Client: My target is a sigma factor-like helix-turn-helix DNA-binding protein from Bacillus cereus: MLSIDTGNEETEKILDQLKKKLTFKKEQLQQLVDLVSNFKNLEQQILKLKYIDGMTLEGIGTKLNYSTHYIKVKHAEIMRRIKFAERLKVRG

The starting nanobody, numbered sequentially along its chain, is: QVQLQESGGGLVQPGGSLRLSCAASGSGFTINNAGWYRQAPGKQREPVAISFYNGNTLYAEPVKGRFTISRDNAQNKVYLQMNSLKPEDTAVYYCWLDTEGSPEDSWGQGTQVTVSS

Here is the predicted structure of the unmutated complex.
Amino acid sequence: MLSIDTGNEETEKILDQLKKKLTFKKEQLQQLVDLVSNFKNLEQQILKLKYIDGMTLEGIGTKLNYSTHYIKVKHAEIMRRIKFAERLKVRG
Amino acid sequence: QVQLQESGGGLVQPGGSLRLSCAASGSGFTINNAGWYRQAPGKQREPVAISFYNGNTLYAEPVKGRFTISRDNAQNKVYLQMNSLKPEDTAVYYCWLDTEGSPEDSWGQGTQVTVSS
């Protein structure tokens, strides 16, 4: 697409918005990584495979040699725990 | 199925201390993580503290330095030592367990803590 009317001003606003979102996401990710370091190794693997590598829970079960059901249950446990801990860090 | 029973609540003066206990009973369970919530009248339930399986802990900012979570896995008990209590700590406190392999958390019935002159 070539759009002369979008000029440098619109592009700079979009870039600034993306930079702000990226910085916020990096900080949130680091806090999550620090939290997850307290989890069992299997739980850390499930999270990395799902949210870093983009695997489905079914695919994770196949890769780690667990049933899909077991991985779904573990994932639900992990997500509840993360929600609990993230609320601890929210001051109000 | 795991059953939880809290104890140790009561009425205490500002600056005082209380120790909450949570006894977990049942068969075939393993405590993964344990924690405490509280709910003041008219407010949403808020987390207070968590003890992870590896022994690390996290606390809500209003209670850091005053509250200490601990547990005895051999006796299936979880504790919350509350020192330097303030009126804003008045709430029903709930024990919380994240048991291994369960799709749902286990919750206690709650114990009332009232900090008032």
């Amino acid at each position: 697409m070539l759009s002369i009317d979008t000029g440098n001003e619109e592009t700079e606003k979009i870039l600034d918005q993306l930079k702000k979102k990226l910085t916020f996401k990096k900080e949130q990710l680091q806090q999550l990584v620090d939290l997850v370091s307290n989890f069992k190794n299997l739980e850390q693997q499930i999270l990395k495979l799902k949210y870093i590598d983009g695997m489905t829970l079914e695919g994770i079960g196949t890769k780690l040699n667990y049933s899909t059901h077991y991985i779904k249950v573990k994932h639900a446990e992990i997500m509840r725990r993360i929600k609990f801990a993230e609320r601890l860090k929210v001051r109000g | 199925q795991v059953q939880l029973q809290e104890s140790g609540g009561g009425l205490v003066q500002p600056g005082g201390s209380l120790r909450l206990s949570c006894a977990a009973s049942g068969s075939g369970f393993t405590i993964n993580n344990a924690g405490w919530y509280r709910q003041a009248p008219g407010k949403q339930r808020e987390p207070v503290a968590i003890s992870f399986y590896n022994g690390n802990t996290l606390y809500a900012e209003p209670v850091k330095g005053r509250f200490t979570i601990s547990r005895d896995n051999a006796q299936n008990k979880v504790y919350l030592q509350m020192n330097s209590l303030k009126p804003e700590d008045t709430a029903v406190y709930y024990c919380w367990l994240d048991t291994e392999g369960s799709p749902e958390d286990s919750w206690g019935q709650g114990t009332q803590v009232t900090v008032s002159s």

How does it sit?

Consultant: All structures and binding effects here are computed, and none is measured. The nanobody's framework residues Tyr37 and Pro47, with Ile50 and Trp96, cover a hydrophobic patch around target Phe84 and Leu88. CDR2 lies against the target's Asn38 to Lys40 stretch, while CDR3 carboxylates pair with target Lys40, Arg80 and Arg81.

Client: What about leucine in place of Tyr59, in CDR2?

Consultant: Predicted binding is about the same. Either side chain only grazes target Leu88, although the nanobody's Leu58 now rests against it. The starting design remains the template, meaning the best so far.

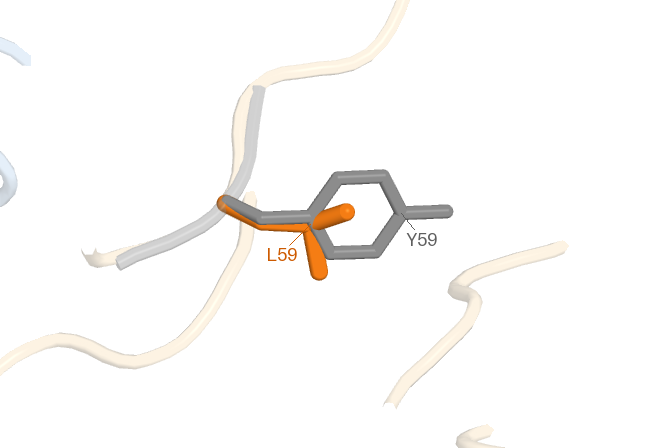
Leucine in place of Tyr59, with no target residue near enough to draw; close-ups show old side chains gray, new ones orange and target residues blue. Only one of the repeated predictions is pictured each time, with dashes for its possible hydrogen bonds; some don't hold up in repeat predictions, and the text doesn't count them.

Client: And leucine in place of Phe52, in CDR2, with glutamate in place of Asp98, in CDR3?

Consultant: That candidate is predicted to bind far worse, with no reliable placement. Phe52 normally nestles among target Leu35, Asn38, Phe39 and Arg81, and Asp98 forms a salt bridge with Arg81. Either edit could be responsible.

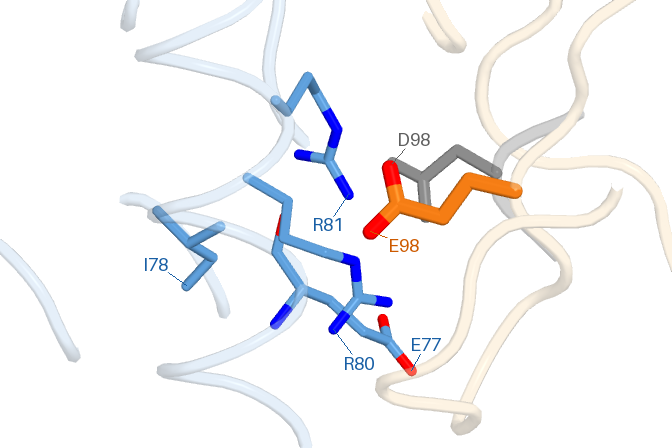
Glutamate in place of Asp98, overlaid on the template's pose near target Glu77, Ile78, Arg80 and Arg81.

Client: Isoleucine in place of Leu58, in CDR2?

Consultant: Far worse binding is predicted, and the pose is uncertain. Leu58 only brushes target Leu35, Ala85, Leu88 and Lys89, so contacts hardly explain this. Branching nearer the backbone may fit poorly.

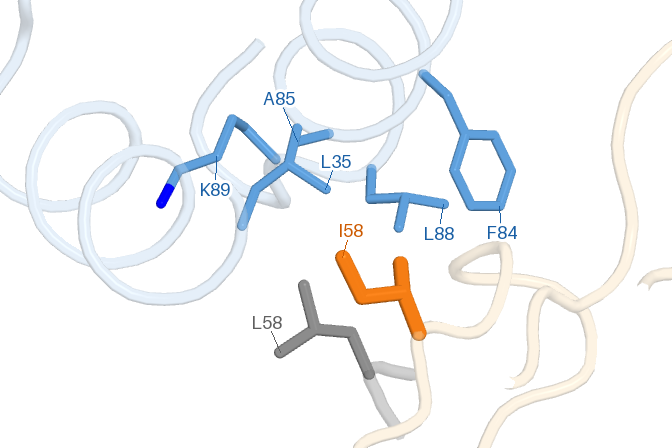
Isoleucine in place of Leu58, beside target Leu35, Phe84, Ala85, Leu88 and Lys89.

Client: Lysine in place of Tyr53, in the same loop?

Consultant: It is predicted to bind far worse, without a dependable pose. The tyrosine lies against target Asn38, Phe39 and Lys40. Lysine gives up that flat surface and may be repelled by Lys40.

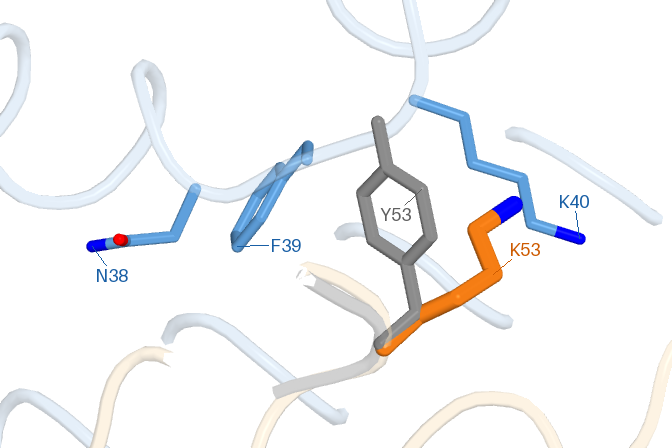
Lysine in place of Tyr53, overlaid on the template's pose near target Asn38, Phe39 and Lys40.

Client: Lysine in place of Ser102, in CDR3?

Consultant: This candidate is predicted to bind better and becomes the template. Serine's backbone hydrogen bond with target Arg80 gives way to light contact with target Val73 and Glu77, and the nanobody's Trp96 now meets target Arg81. Positive charge near Glu77 may help, though no salt bridge appears.

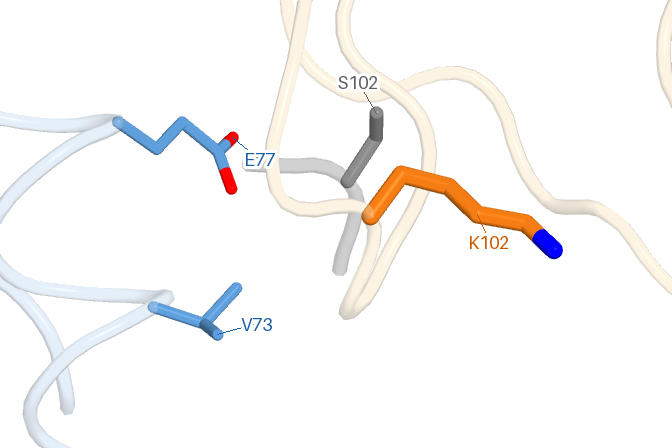
Lysine in place of Ser102, near target Val73 and Glu77.

Client: Glycine in place of Asn56 with lysine in place of Leu58, both in CDR2?

Consultant: The pair is predicted to bind far worse, and no convincing pose emerges. Glycine removes a side chain that hydrogen-bonds to target Asn38, while lysine brings charge toward hydrophobic target Leu35, Ala85 and Leu88. Either could be costly.

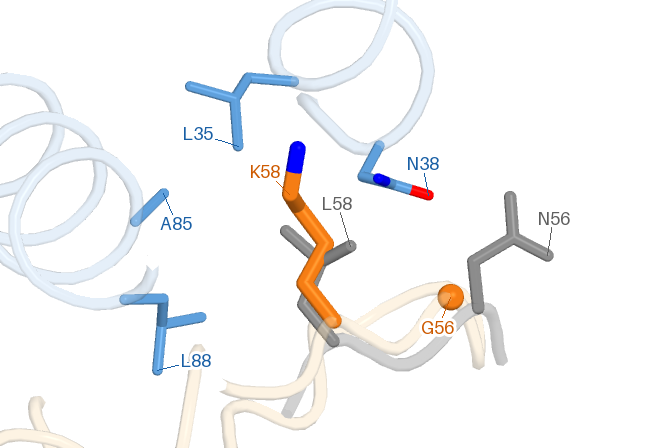
Glycine in place of Asn56 and lysine in place of Leu58, with target Leu35, Asn38, Ala85 and Leu88.

Client: What about leucine in place of Phe52 alone?

Consultant: It is predicted to bind far worse, with the placement unresolved, so this edit is enough by itself. Leucine is hydrophobic too, but probably cannot match the ring's broad contact with target Leu35, Asn38 and Phe39.

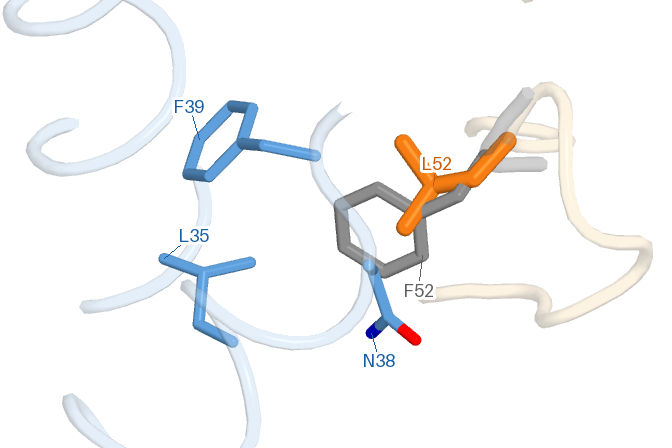
Leucine in place of Phe52, beside target Leu35, Asn38 and Phe39.

Client: Phenylalanine in place of Asn33, in CDR1?

Consultant: The prediction is worse binding. Asparagine just reaches target Arg81, whereas the ring presses against both Arg81 and target Phe39. Added contact is evidently insufficient, perhaps because this partly charged site also needs a polar group.

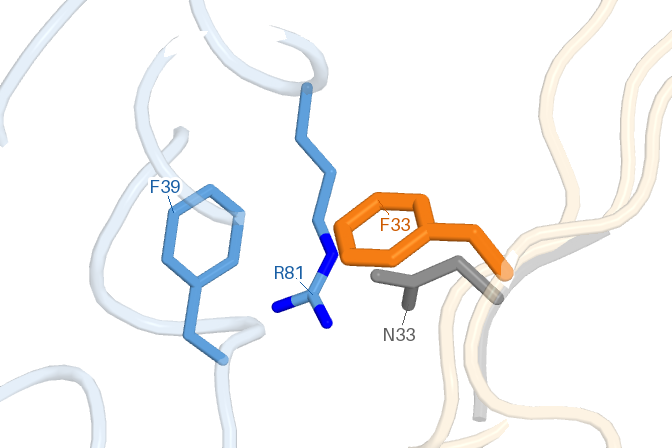
Phenylalanine in place of Asn33, beside target Phe39 and Arg81.

Client: Leucine in place of Phe52 with aspartate in place of Glu104, in CDR3?

Consultant: This is predicted to bind far worse, lacking a trustworthy pose. Glu104 only skims target Arg80. Losing the Phe52 ring could account for everything, so we learn little about aspartate.

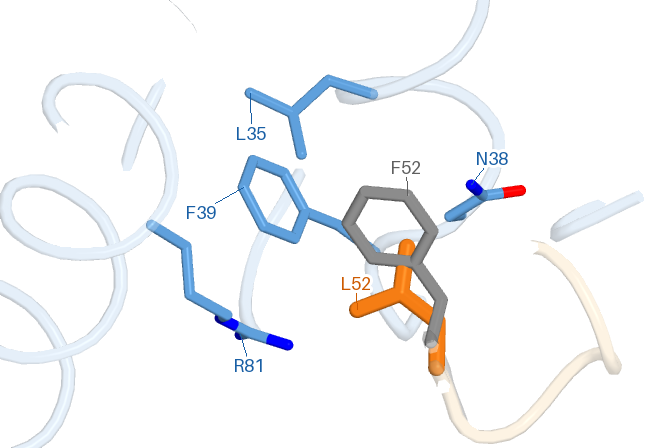
Leucine in place of Phe52, with target Leu35, Asn38, Phe39 and Arg81.

Client: And leucine in place of Tyr59 on the current template?

Consultant: Here it is predicted to bind better, and it joins Lys102 in the template. Both side chains merely graze target Leu88, so contacts do not explain the gain. The same edit was neutral earlier, suggesting that background matters.

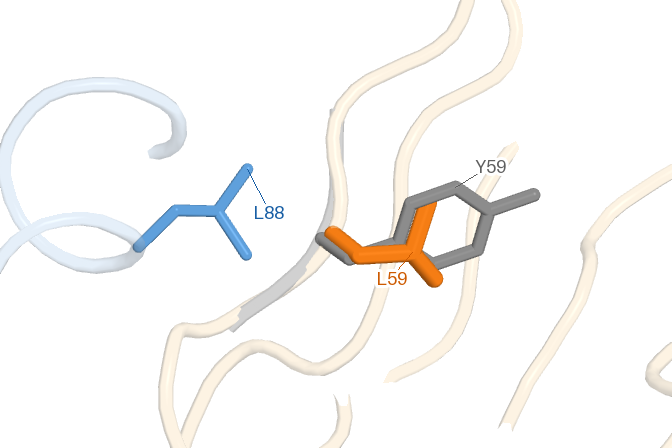
Leucine in place of Tyr59, near target Leu88.

Client: Leucine in place of Ile50 with arginine in place of Asn54, both in CDR2?

Consultant: Together they are predicted to bind far worse. Leucine keeps target Phe84 and, like the nanobody's Leu58, gains target Ala85. Arginine trades a hydrogen bond with target Asn38 for bonds to target Asn41 and the backbone of Ser37 and Phe39. Meanwhile, the nanobody's Asp105 loses its salt bridge with target Arg81. The new contacts apparently do not compensate, and neither edit can be singled out.

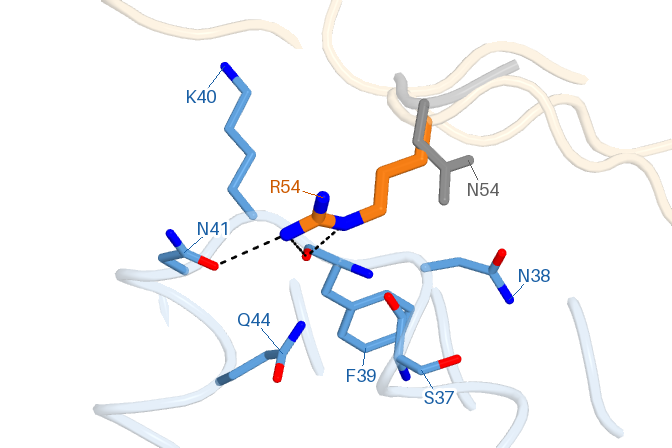
Arginine in place of Asn54, with target Ser37, Asn38, Phe39, Lys40, Asn41 and Gln44.

Client: Tryptophan in place of Phe52?

Consultant: Predicted binding is essentially unchanged, so the template stays. The larger ring keeps target Leu35, Asn38 and Phe39 and adds Arg81. The nanobody's Asn32 gains a hydrogen bond to target Lys40, while its Asn54 sits less snugly against Asn38. Either aromatic ring seems to serve.

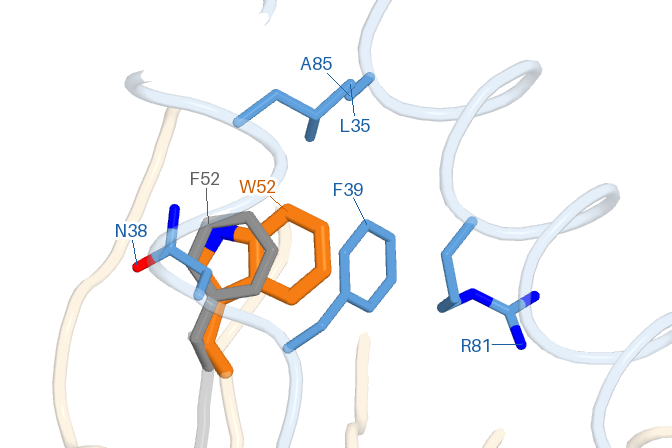
Tryptophan in place of Phe52, among target Leu35, Asn38, Phe39, Arg81 and Ala85.

Client: Tyrosine in place of Asn33, in CDR1, with serine in place of Asp105, in CDR3?

Consultant: This candidate is predicted to bind better, and both edits enter the template. Asparagine rested on target Arg81; tyrosine also lies against target Phe39 and Glu43, hydrogen-bonding to Glu43 and the backbone of target Lys40. Serine gives up salt bridges to target Arg80 and Arg81 and makes no lasting contact.

Elsewhere in the nanobody, Ile50 gains contact with Arg81 as Trp96 loses it, and hydrogen bonds from Asn32 to Glu43 and from Pro103 to Arg80 disappear. Tyrosine is a plausible contributor, but the credit cannot be divided.

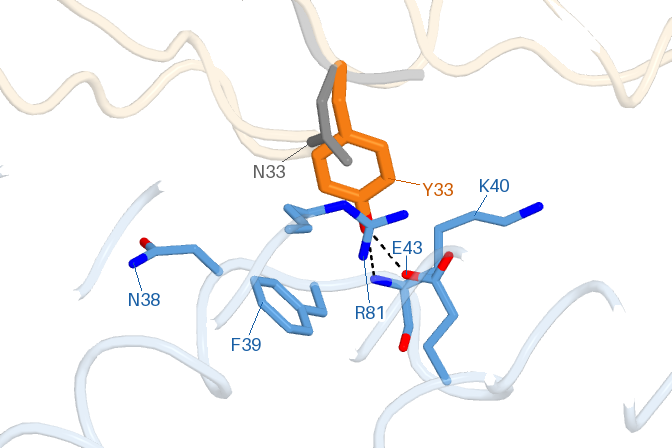
Tyrosine in place of Asn33, with target Asn38, Phe39, Lys40, Glu43 and Arg81.

Client: Threonine in place of Gly28, in CDR1?

Consultant: It makes no appreciable difference to predicted binding, and the template stands. Neither residue has a steady hold on the target.

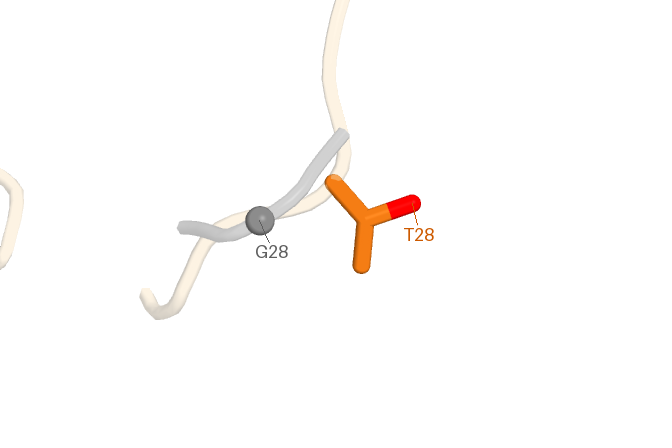
Threonine in place of Gly28, with the old binder overlaid on the new pose and no target residue near enough to draw.

Client: Leucine in place of Tyr33?

Consultant: Far worse binding is predicted, with no settled pose. Leucine lacks both the ring that meets target Phe39 and Arg81 and a hydroxyl for target Glu43 and the Lys40 backbone.

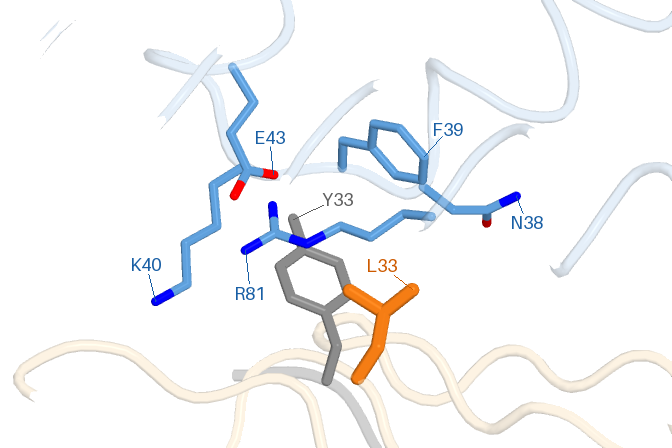
Leucine in place of Tyr33, near target Asn38, Phe39, Lys40, Glu43 and Arg81.

Client: Phenylalanine in place of Tyr33?

Consultant: It is predicted to bind far worse. Only the hydroxyl is removed, yet the hydrogen bonds vanish and the ring retains just target Arg81. The nanobody's Ile50 loses Arg81, though its Asn32 now touches target Lys40. The hydroxyl probably anchors the ring, consistent with phenylalanine's earlier showing here.

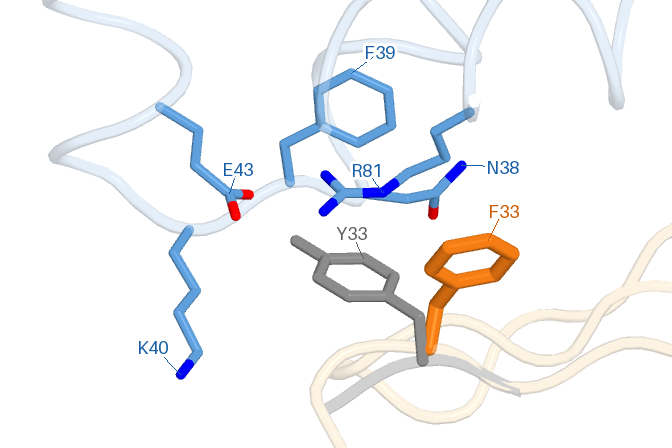
Phenylalanine in place of Tyr33, near target Asn38, Phe39, Lys40, Glu43 and Arg81.

Client: Which design is best overall?

Consultant: The one carrying Tyr33, Leu59, Lys102 and Ser105. It is predicted to bind far better than the start, with moderate confidence in its interface: QVQLQESGGGLVQPGGSLRLSCAASGSGFTINYAGWYRQAPGKQREPVAISFYNGNTLLAEPVKGRFTISRDNAQNKVYLQMNSLKPEDTAVYYCWLDTEGKPESSWGQGTQVTVSS

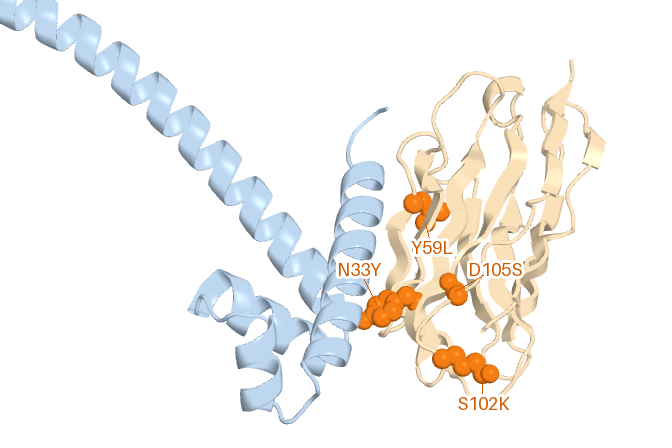
The final complex, with the target pale blue, the nanobody pale orange and side chains that differ from the start as orange spheres.

Client: What does this target want from a binder?

Consultant: The predictions favor tyrosine at nanobody position 33, combining a ring with hydrogen bonds to target Glu43 and the Lys40 backbone. They favor phenylalanine or tryptophan at 52, against target Leu35, Asn38 and Phe39, and keeping Tyr53 and Leu58. Lys102 helps predicted binding, as does Leu59 alongside it, though neither makes firm contact.

The modelled interface also rests on nanobody Tyr37, Pro47, Ile50 and Trp96 around target Phe84, Asn54 and Asn56 bonding to target Asn38, and Asp98 and Glu100 pairing with target Arg81 and Lys40. None of these was edited alone, so their individual importance is less certain.

The predictions argue against leucine or phenylalanine at 33, leucine at 52, lysine at 53 and isoleucine at 58, and against assuming that extra contacts mean a better design.